The target is a transcriptional regulator of the TetR family from Nonomuraea, a family best known for DNA-binding repressors; the chain shown may be only one domain of it.

Target sequence: MVPGLREELFEGMWQGVLAGGYAEGARWIAEQRELGRVQTGDPEATAAVLLSSLTYYPLLRLLIGHTPGDLEPERFLAAWVEHAAVTLGLPPAARP

The binder is a nanobody, a single antibody domain that makes contact mostly through three loops, CDR1, CDR2 and CDR3. Both chains are numbered sequentially as shown.

Starting binder sequence: EVQLVESGGGLVQAGGSLRLSCVASGIKYPLLFMAWYRQPPGNERDWVATILPFGTSYADSVKGRFTVSRDNAKNTLYLQMNSLEPEDTATYYCWDLFRQIWGQGTLVTVSS

The two are predicted to dock like this:
Amino acid sequence: MVPGLREELFEGMWQGVLAGGYAEGARWIAEQRELGRVQTGDPEATAAVLLSSLTYYPLLRLLIGHTPGDLEPERFLAAWVEHAAVTLGLPPAARP
Amino acid sequence: EVQLVESGGGLVQAGGSLRLSCVASGIKYPLLFMAWYRQPPGNERDWVATILPFGTSYADSVKGRFTVSRDNAKNTLYLQMNSLEPEDTATYYCWDLFRQIWGQGTLVTVSS
Repeated sequence: MVPGLREELFEGMWQGVLAGGYAEGARWIAEQRELGRVQTGDPEATAAVLLSSLTYYPLLRLLIGHTPGDLEPERFLAAWVEHAAVTLGLPPAARP
Repeated sequence: EVQLVESGGGLVQAGGSLRLSCVASGIKYPLLFMAWYRQPPGNERDWVATILPFGTSYADSVKGRFTVSRDNAKNTLYLQMNSLEPEDTATYYCWDLFRQIWGQGTLVTVSS
């Protein structure tokens, strides 16, 4: 149970992520791999790892008011984008 | 600081279409984890749609009629709304789930 989290916000996270986000991510990765744009192994597992790390950051912040590693959002996002590109065999993300 | 500004709301007849925009400013990296919510008059906010890096999902009530998309070059999130019904009347908000920031909202009124 998540005290202090409004039911509508928690429900929205469940509906948005769990209703189809992982399955759509797996499908997208499989399609990109078939087209030769992405180099990765198991599309379902890859999607699960990438999306879970992205969703855990705001979830932890909402649940307990702290972020993974006490990282600011922009530092985490920068690392996530580069990690995802490496994992998928893409060129590094463009620098700002 | 990050700010989200919605636009494109207005009055539209039932059966019509409307496209909402949500422009983000003050960001260094793309909007990856975004949602649309709506608040009908006198009611709570309801989830409408979510866009993730690799996919989208929709509330059952809008599936097949609404499409969320993103233009990274413009830091803009879109909500294309087709086959609008009076029950779609609401103030529509974009929400950055990762940064936990709401926009100010844009009013959509669907007349019968």

The site is a largely helical surface. Much of it is nonpolar, with target residues such as Leu51, Leu54, Pro58, Leu77 and Trp80. Small residues, including Gly12, Gly16 and Gly21, leave shallow places between the larger ones. Charge is sparse: Glu8, Glu11, Glu24 and Glu74 are acidic, and Arg61 is basic. Structures and outcomes alike are computer predictions, with no experiment behind them. Each variant below was compared with the best design so far, the reference.

## Arginine at 32, aspartate at 57

This variant put arginine in place of Leu32 in CDR1 and aspartate in place of Ser57 in CDR2. Predicted affinity fell sharply, so the reference stayed. Leu32 had rested against the target's Trp80, while the side chain of Ser57 hydrogen-bonded to the backbone of Gly16. The model gave no reliable placement for either replacement. A likely factor is charge brought to a mostly nonpolar surface, though the two changes were not separated.

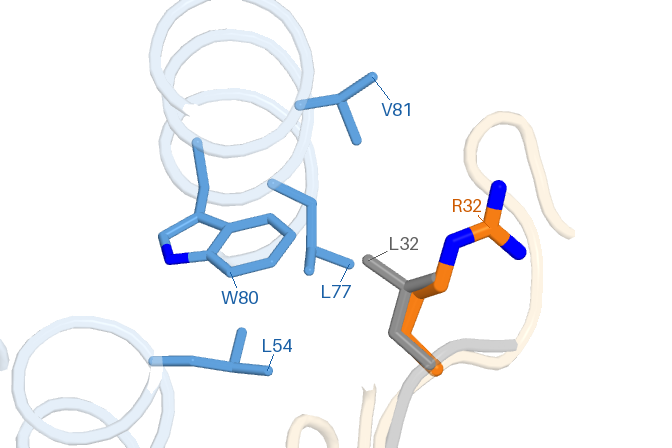
Arginine in place of Leu32, laid onto the earlier pose near target residues Leu54, Leu77, Trp80 and Val81; old side chain gray, new one orange, target residues blue. Throughout, dashed lines are the polar contacts of just the one model drawn; the text goes by what most predictions agree on, which may be fewer bonds.

## Lysine at 29, aspartate at 55

Lysine in place of Tyr29 (CDR1) was combined with aspartate in place of Gly55 (CDR2). The pair was predicted to be severely damaging, and the reference was kept. Tyr29 had packed against the target's Ala78; Gly55 had only a slight contact with Glu24. No trustworthy interface was modelled for the variant. Aspartate near Glu24 would place like charges together, which may have contributed.

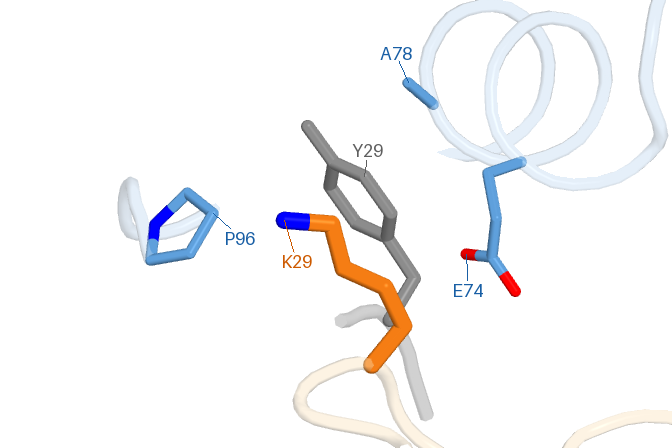
Lysine in place of Tyr29, laid onto the earlier pose near target residues Glu74, Ala78 and Pro96.

## Tyrosine at 54, valine at 56

Here tyrosine took the place of Phe54 and valine the place of Thr56, both in CDR2. Predicted affinity was essentially unchanged, and the reference was retained. Phe54 had filled a pocket formed by the target's Gly25, Trp28, Leu50, Leu51, Trp80 and Leu88. Tyr54 instead met Leu51 and Thr55, with a hydrogen bond to Thr55. Val56 lost the backbone hydrogen bond to Glu24. The whole binder shifted, and new contacts from Tyr29, Leu32 and Arg99 perhaps offset those lost by Trp47, Leu52 and Pro53.

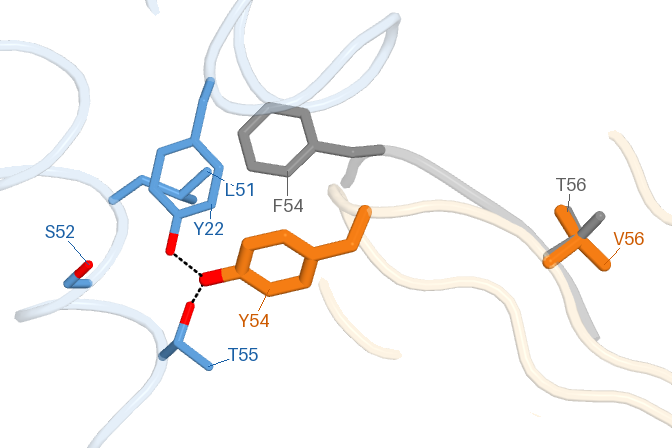
Tyrosine in place of Phe54 and valine in place of Thr56, with the old binder laid onto the new pose; target residues Tyr22, Leu51, Ser52 and Thr55 are drawn.

## Asparagine at 33, valine at 53

This variant carried asparagine in place of Phe33 (CDR1) and valine in place of Pro53 (CDR2). The modelled interface deteriorated badly, leaving the reference in place. Phe33 had packed on the target's Val17, Thr55 and Pro58, and Pro53 on Leu54 and Trp80. Neither new residue was placed with confidence. Asparagine is smaller and more polar than phenylalanine, a plausible reason for the loss, but valine's share was unknown.

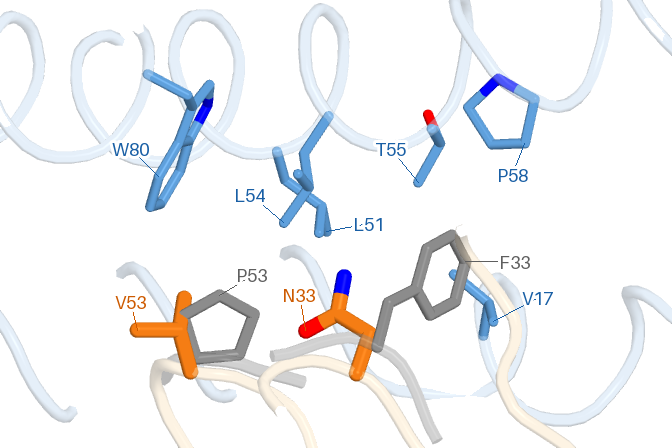
Valine in place of Pro53 and asparagine in place of Phe33, near target residues Val17, Leu51, Leu54, Thr55, Pro58 and Trp80.

## Glycine at 98

A single change put glycine in place of Phe98 in CDR3. Predicted affinity dropped by a large margin; the reference stood. Phe98 had touched six target residues: Leu54, Tyr57, Pro58, Pro73, Phe76 and Leu77. Glycine has no side chain to cover that surface, and the model no longer settled on a dependable pose. With nothing else altered, the loss can be assigned to this position.

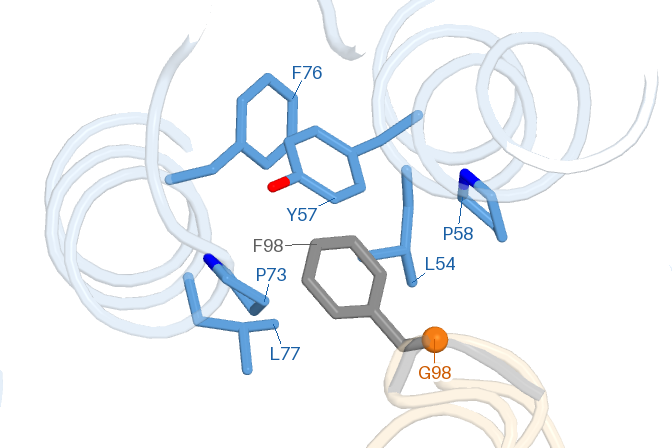
Glycine in place of Phe98, laid onto the earlier pose near target residues Leu54, Tyr57, Pro58, Pro73, Phe76 and Leu77.

## Methionine at 29, arginine at 97

Methionine replaced Tyr29 in CDR1 while arginine replaced Leu97 in CDR3. Together they were predicted to be highly damaging, and the reference did not change. Tyr29 had packed on the target's Ala78, and Leu97 lay at the edge of Met13 and Pro58. The new contacts could not be modelled reliably. Arginine's charge suits those two nonpolar neighbours poorly, which may explain part of the result.

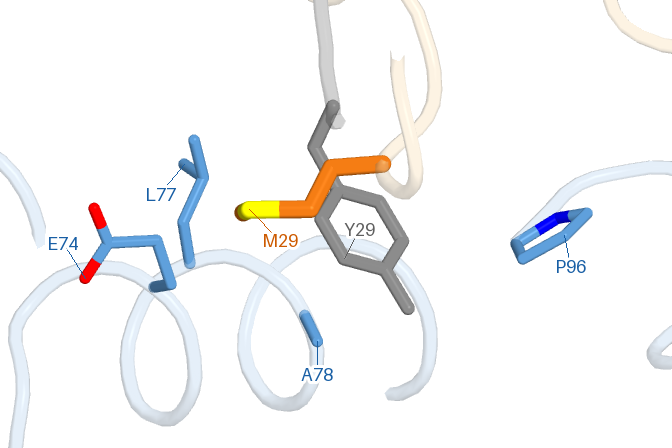
Methionine in place of Tyr29, near target residues Glu74, Leu77, Ala78 and Pro96.

## Valine at 54, isoleucine at 56

Valine in place of Phe54 was paired with isoleucine in place of Thr56, again in CDR2. The modelled interaction was about as strong as before, so the reference remained. The smaller Val54 left Phe54's broad pocket and packed on the target's Tyr22, while Ile56 had no lasting contact. The binder again moved: Tyr29, Leu32 and Phe33 gained contacts with Val81, Trp14 and Leu54 respectively. These may have balanced the losses in CDR2 and at Trp47.

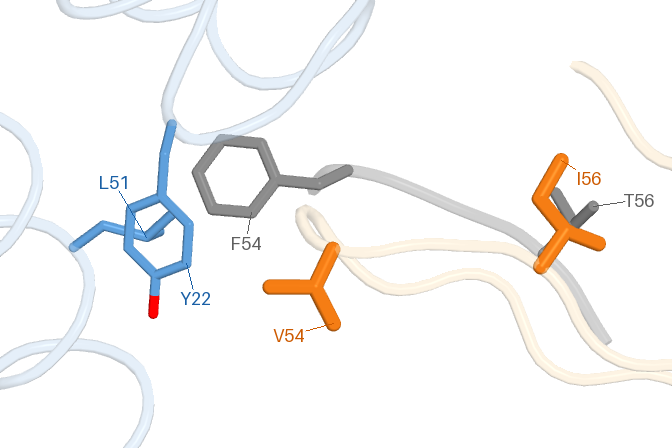
Valine in place of Phe54 and isoleucine in place of Thr56, with the old binder laid onto the new pose; target residues Tyr22 and Leu51 are drawn.

## Threonine at 28

This variant had one change, threonine in place of Lys28 in CDR1. Predicted affinity rose, and the threonine was carried into a new reference. Both residues only grazed the target's Glu74, so local contacts did not explain the gain. Elsewhere, Thr50 reached Met13, Thr56 added a hydrogen bond to Glu24 and Ser57 packed on Gly16, while Gln100 lost its hydrogen bond to the backbone of Pro58.

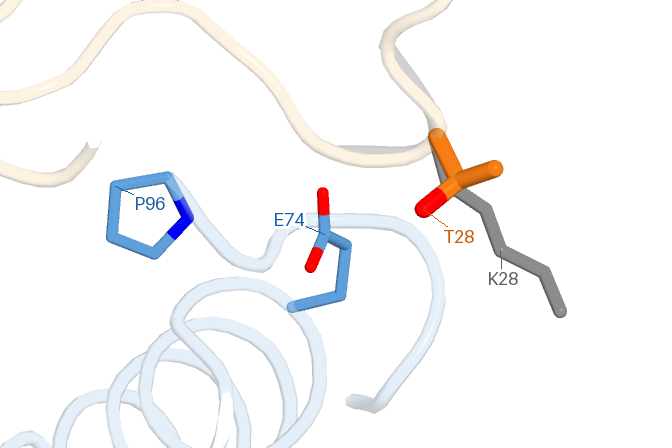
Threonine in place of Lys28, near target residues Glu74 and Pro96.

## Phenylalanine at 97, threonine at 98

Two neighbouring CDR3 residues changed: phenylalanine in place of Leu97 and threonine in place of Phe98. The modelled interface improved, and both entered the reference. Phe97 packed on the target's Gly12, Met13 and Pro58, where Leu97 had met Met13, Trp14 and Pro58. Thr98 covered less than Phe98 but still touched Tyr57, Phe76 and Leu77 and kept its backbone hydrogen bond to Arg61. The aromatic ring at 97 may have compensated for the one removed at 98.

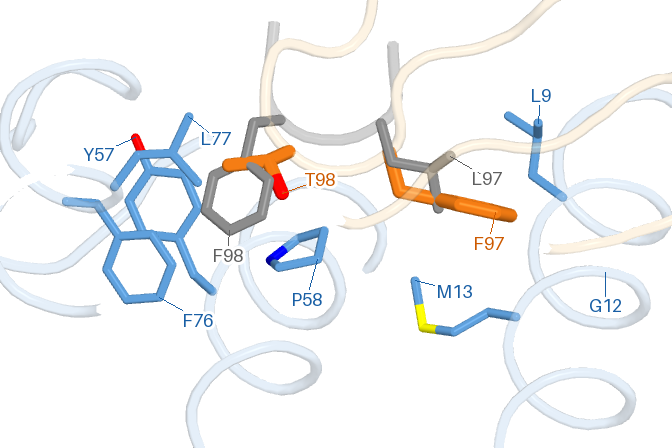
Threonine in place of Phe98 and phenylalanine in place of Leu97, near target residues Leu9, Gly12, Met13, Tyr57, Pro58, Phe76 and Leu77.

## Proline at 97

Proline in place of Phe97 was the only change. It was predicted to be strongly damaging, and the reference kept its phenylalanine. Phe97 had packed on the target's Gly12, Met13 and Pro58; with proline, no convincing interface emerged. Proline is nonpolar too, so polarity cannot be the reason. Its smaller, non-aromatic side chain and its restriction of the loop's backbone are possible ones.

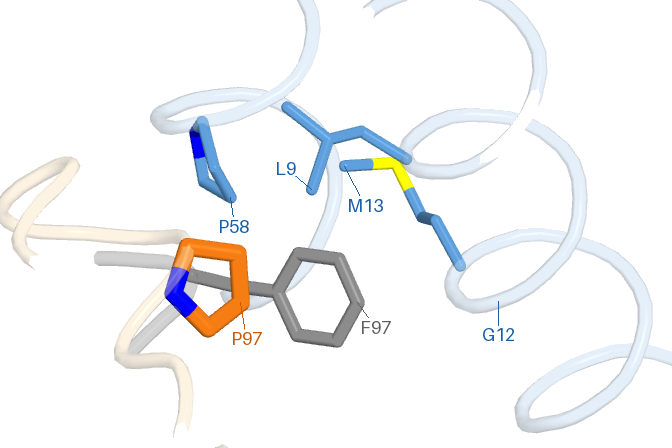
Proline in place of Phe97, laid onto the earlier pose near target residues Leu9, Gly12, Met13 and Pro58.

## Arginine at 97, asparagine at 98

This variant placed arginine in place of Phe97 and asparagine in place of Thr98. Predicted affinity decreased greatly, and neither change was kept. The reference pair had packed on the target's Gly12, Met13 and Pro58 through Phe97, and on Tyr57, Phe76 and Leu77 through Thr98. The model did not place the new pair dependably. Charged and more polar side chains probably fitted these nonpolar neighbours less well.

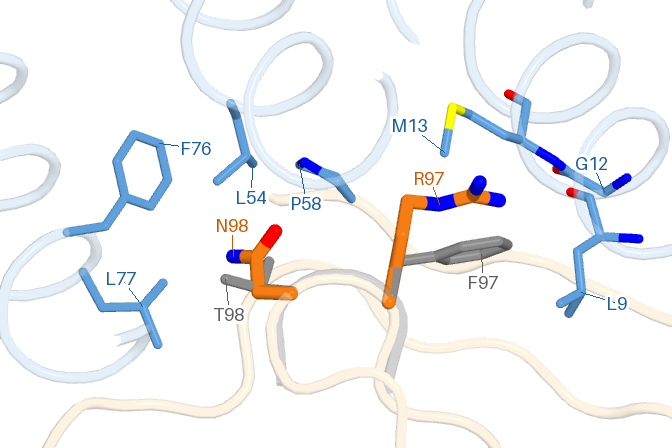
Asparagine in place of Thr98 and arginine in place of Phe97, laid onto the earlier pose near target residues Leu9, Gly12, Met13, Leu54, Pro58, Phe76 and Leu77.

## Histidine at 54 and 56

Histidine stood in place of both Phe54 and Thr56 in CDR2. The modelled interaction became far weaker, and the reference was unchanged. Phe54 had packed on the target's Gly25, Trp28, Leu50, Leu51 and Trp80, with a backbone-to-backbone hydrogen bond to Gly25; Thr56 had a backbone hydrogen bond to Glu24. Neither histidine was modelled securely. Histidine's polar ring may suit the nonpolar pocket around 54 poorly.

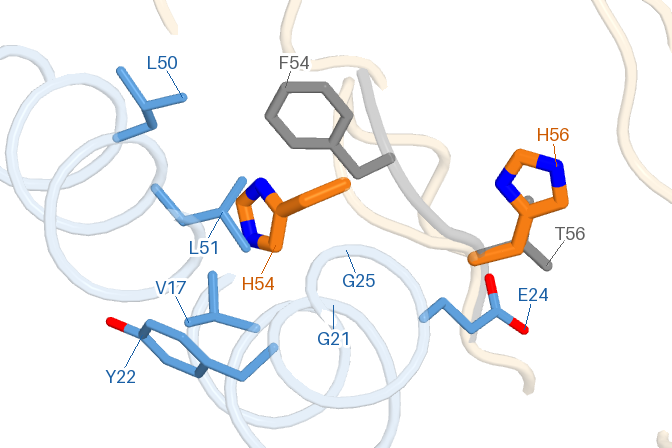
Histidine in place of Phe54 and of Thr56, laid onto the earlier pose near target residues Val17, Gly21, Tyr22, Glu24, Gly25, Leu50 and Leu51.

## Isoleucine at 50, histidine at 54

Isoleucine in place of Thr50 accompanied histidine in place of Phe54, both in CDR2. Predicted affinity collapsed, and the reference was retained. The side chain of Thr50 had hydrogen-bonded to the backbone of the target's Gly12 and packed on Gly16. Isoleucine cannot make that hydrogen bond, and histidine again faced a nonpolar pocket. Either could have contributed to the lack of a credible pose.

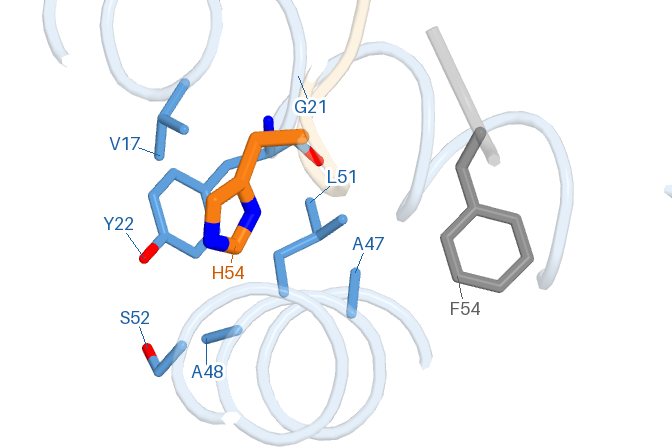
Histidine in place of Phe54, laid onto the earlier pose near target residues Val17, Gly21, Tyr22, Ala47, Ala48, Leu51 and Ser52.

## Methionine at 32, phenylalanine at 99

Methionine in place of Leu32 (CDR1) was tested with phenylalanine in place of Arg99 (CDR3). Predicted affinity fell clearly, and the reference held. Met32 still packed on the target's Trp80, exchanging Leu77 for Leu54. Phe99 kept contact with Pro73 and Glu74 but, being uncharged, lost the salt bridge to Glu74. That loss is a reasonable partial explanation; Phe33 and Thr98 also gave up nonpolar contacts.

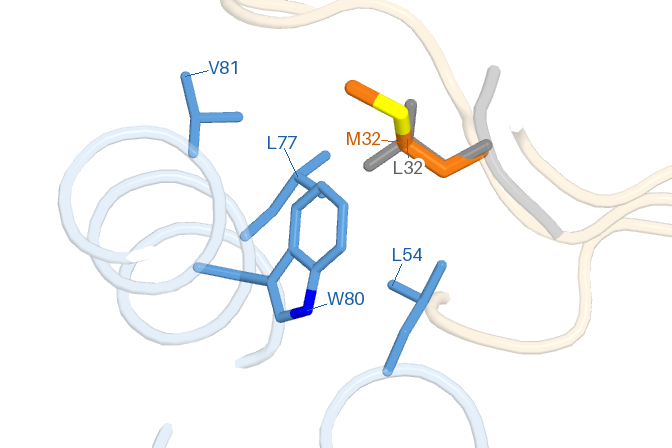
Methionine in place of Leu32, near target residues Leu54, Leu77, Trp80 and Val81.

## Alanine at 29, valine at 53

This variant put alanine in place of Tyr29 in CDR1 and valine in place of Pro53 in CDR2. The pair was predicted to be advantageous, and both joined the reference. Ala29 kept the backbone hydrogen bond to the target's Glu74 and the contact with Leu77, losing only Ala78. Val53 packed on Leu51 and Trp80 rather than Leu54 and Trp80. Pro30 gained Val81 and Leu52 gained Leu54. The smaller side chain at 29 may have allowed a closer fit, but the gain belongs to the pair.

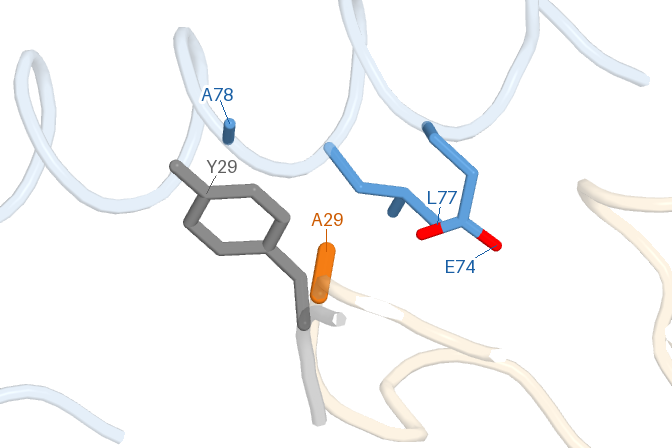
Alanine in place of Tyr29, near target residues Glu74, Leu77 and Ala78.

## Lysine at 55, methionine at 97

Lysine in place of Gly55 (CDR2) was joined by methionine in place of Phe97 (CDR3). Predicted affinity fell heavily, and neither was adopted. Lys55 packed on the target's Gly20, Gly21 and Glu24, more than glycine had managed. Met97, however, kept only Met13 and lost Gly12 and Pro58. Trp47 also lost its backbone hydrogen bond to Glu8, and Tyr37 its contact with Leu9. Losing the aromatic ring at 97 may have outweighed the gains at 55.

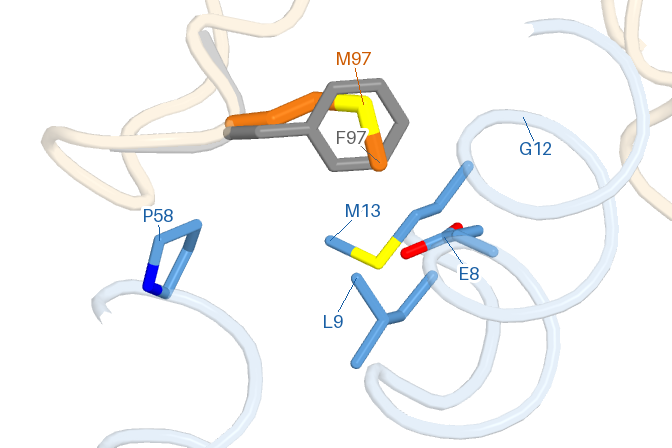
Methionine in place of Phe97, near target residues Glu8, Leu9, Gly12, Met13 and Pro58.

## Glutamine at 33, tyrosine at 55

Glutamine replaced Phe33 in CDR1, and tyrosine replaced Gly55 in CDR2. The modelled interface deteriorated plainly, and the reference stayed. Tyr55 packed on the target's Gly16, Ala19, Gly20, Gly21 and Glu24. Gln33 gained a side-chain hydrogen bond to the backbone of Leu54, but Phe33's contacts with Met13, Thr55 and Pro58 disappeared. The polar replacement for phenylalanine may have cost more than the added contacts returned.

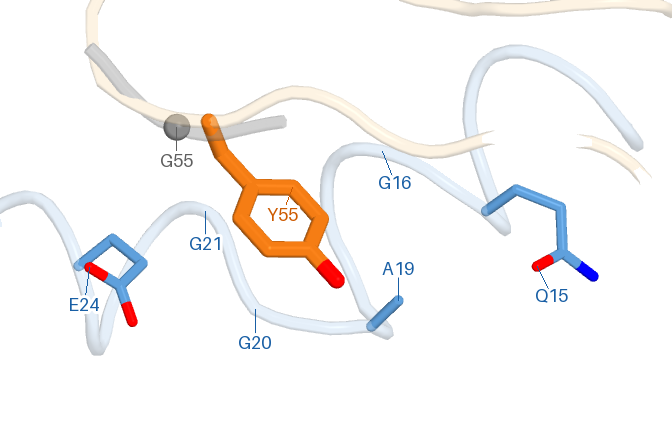
Tyrosine in place of Gly55, near target residues Gln15, Gly16, Ala19, Gly20, Gly21 and Glu24.

## Lysine at 28, valine at 99

Lysine in place of Thr28 (CDR1) came with valine in place of Arg99 (CDR3). The combination was predicted to be severely damaging, and the reference was kept. Thr28 had hydrogen-bonded to the target's Glu74 through both backbone and side chain, and Arg99 had formed a salt bridge with it. No firm pose was found for the variant. Valine's lack of charge rules out that salt bridge, a likely part of the loss.

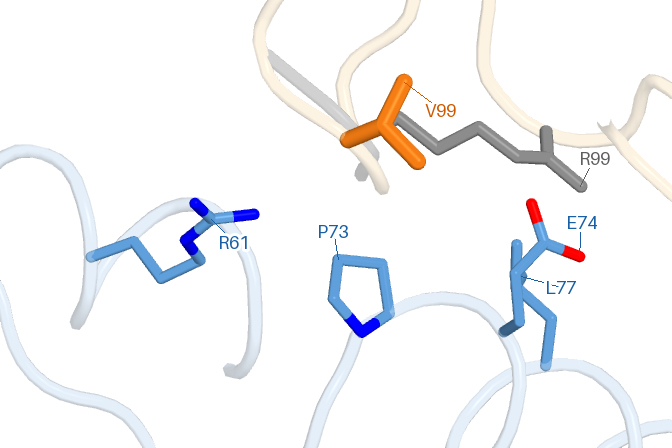
Valine in place of Arg99, laid onto the earlier pose near target residues Arg61, Pro73, Glu74 and Leu77.

## The design that came out ahead

The best design carried Thr28, Ala29, Val53, Phe97 and Thr98, and its predicted affinity was far higher than that of the start.

Final binder sequence: EVQLVESGGGLVQAGGSLRLSCVASGITAPLLFMAWYRQPPGNERDWVATILVFGTSYADSVKGRFTVSRDNAKNTLYLQMNSLEPEDTATYYCWDFTRQIWGQGTLVTVSS

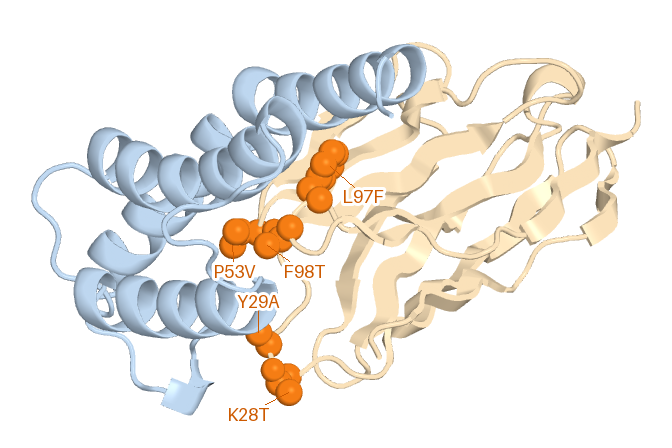
The whole final complex, target pale blue and binder pale orange, with the side chains that differ from the start as orange spheres.

## What this target wants from a binder

The predictions favor a broad nonpolar contact edged by a few polar ones. In CDR3, position 97 favors phenylalanine against the target's Gly12, Met13 and Pro58; proline alone failed there, and arginine and methionine did poorly in combinations. Position 98 needs a side chain: threonine served beside Phe97, whereas glycine beside Leu97 did not.

In CDR1, Phe33 and Leu32 are best left nonpolar, since every variant altering them was predicted to be worse, though always with a second change. Threonine at 28 was favored over lysine when tested alone. Alanine at 29 and valine at 53 worked as a pair.

Position 54 tolerated tyrosine or valine when the binder could shift, but both variants with histidine there fared badly. Arg99 is worth keeping opposite the target's Glu74, and Thr50 for its hydrogen bond to Gly12, although neither was tested alone. The predictions advise against adding charge at 32 or 97, and against assuming that more contacts, as at 55, mean stronger binding.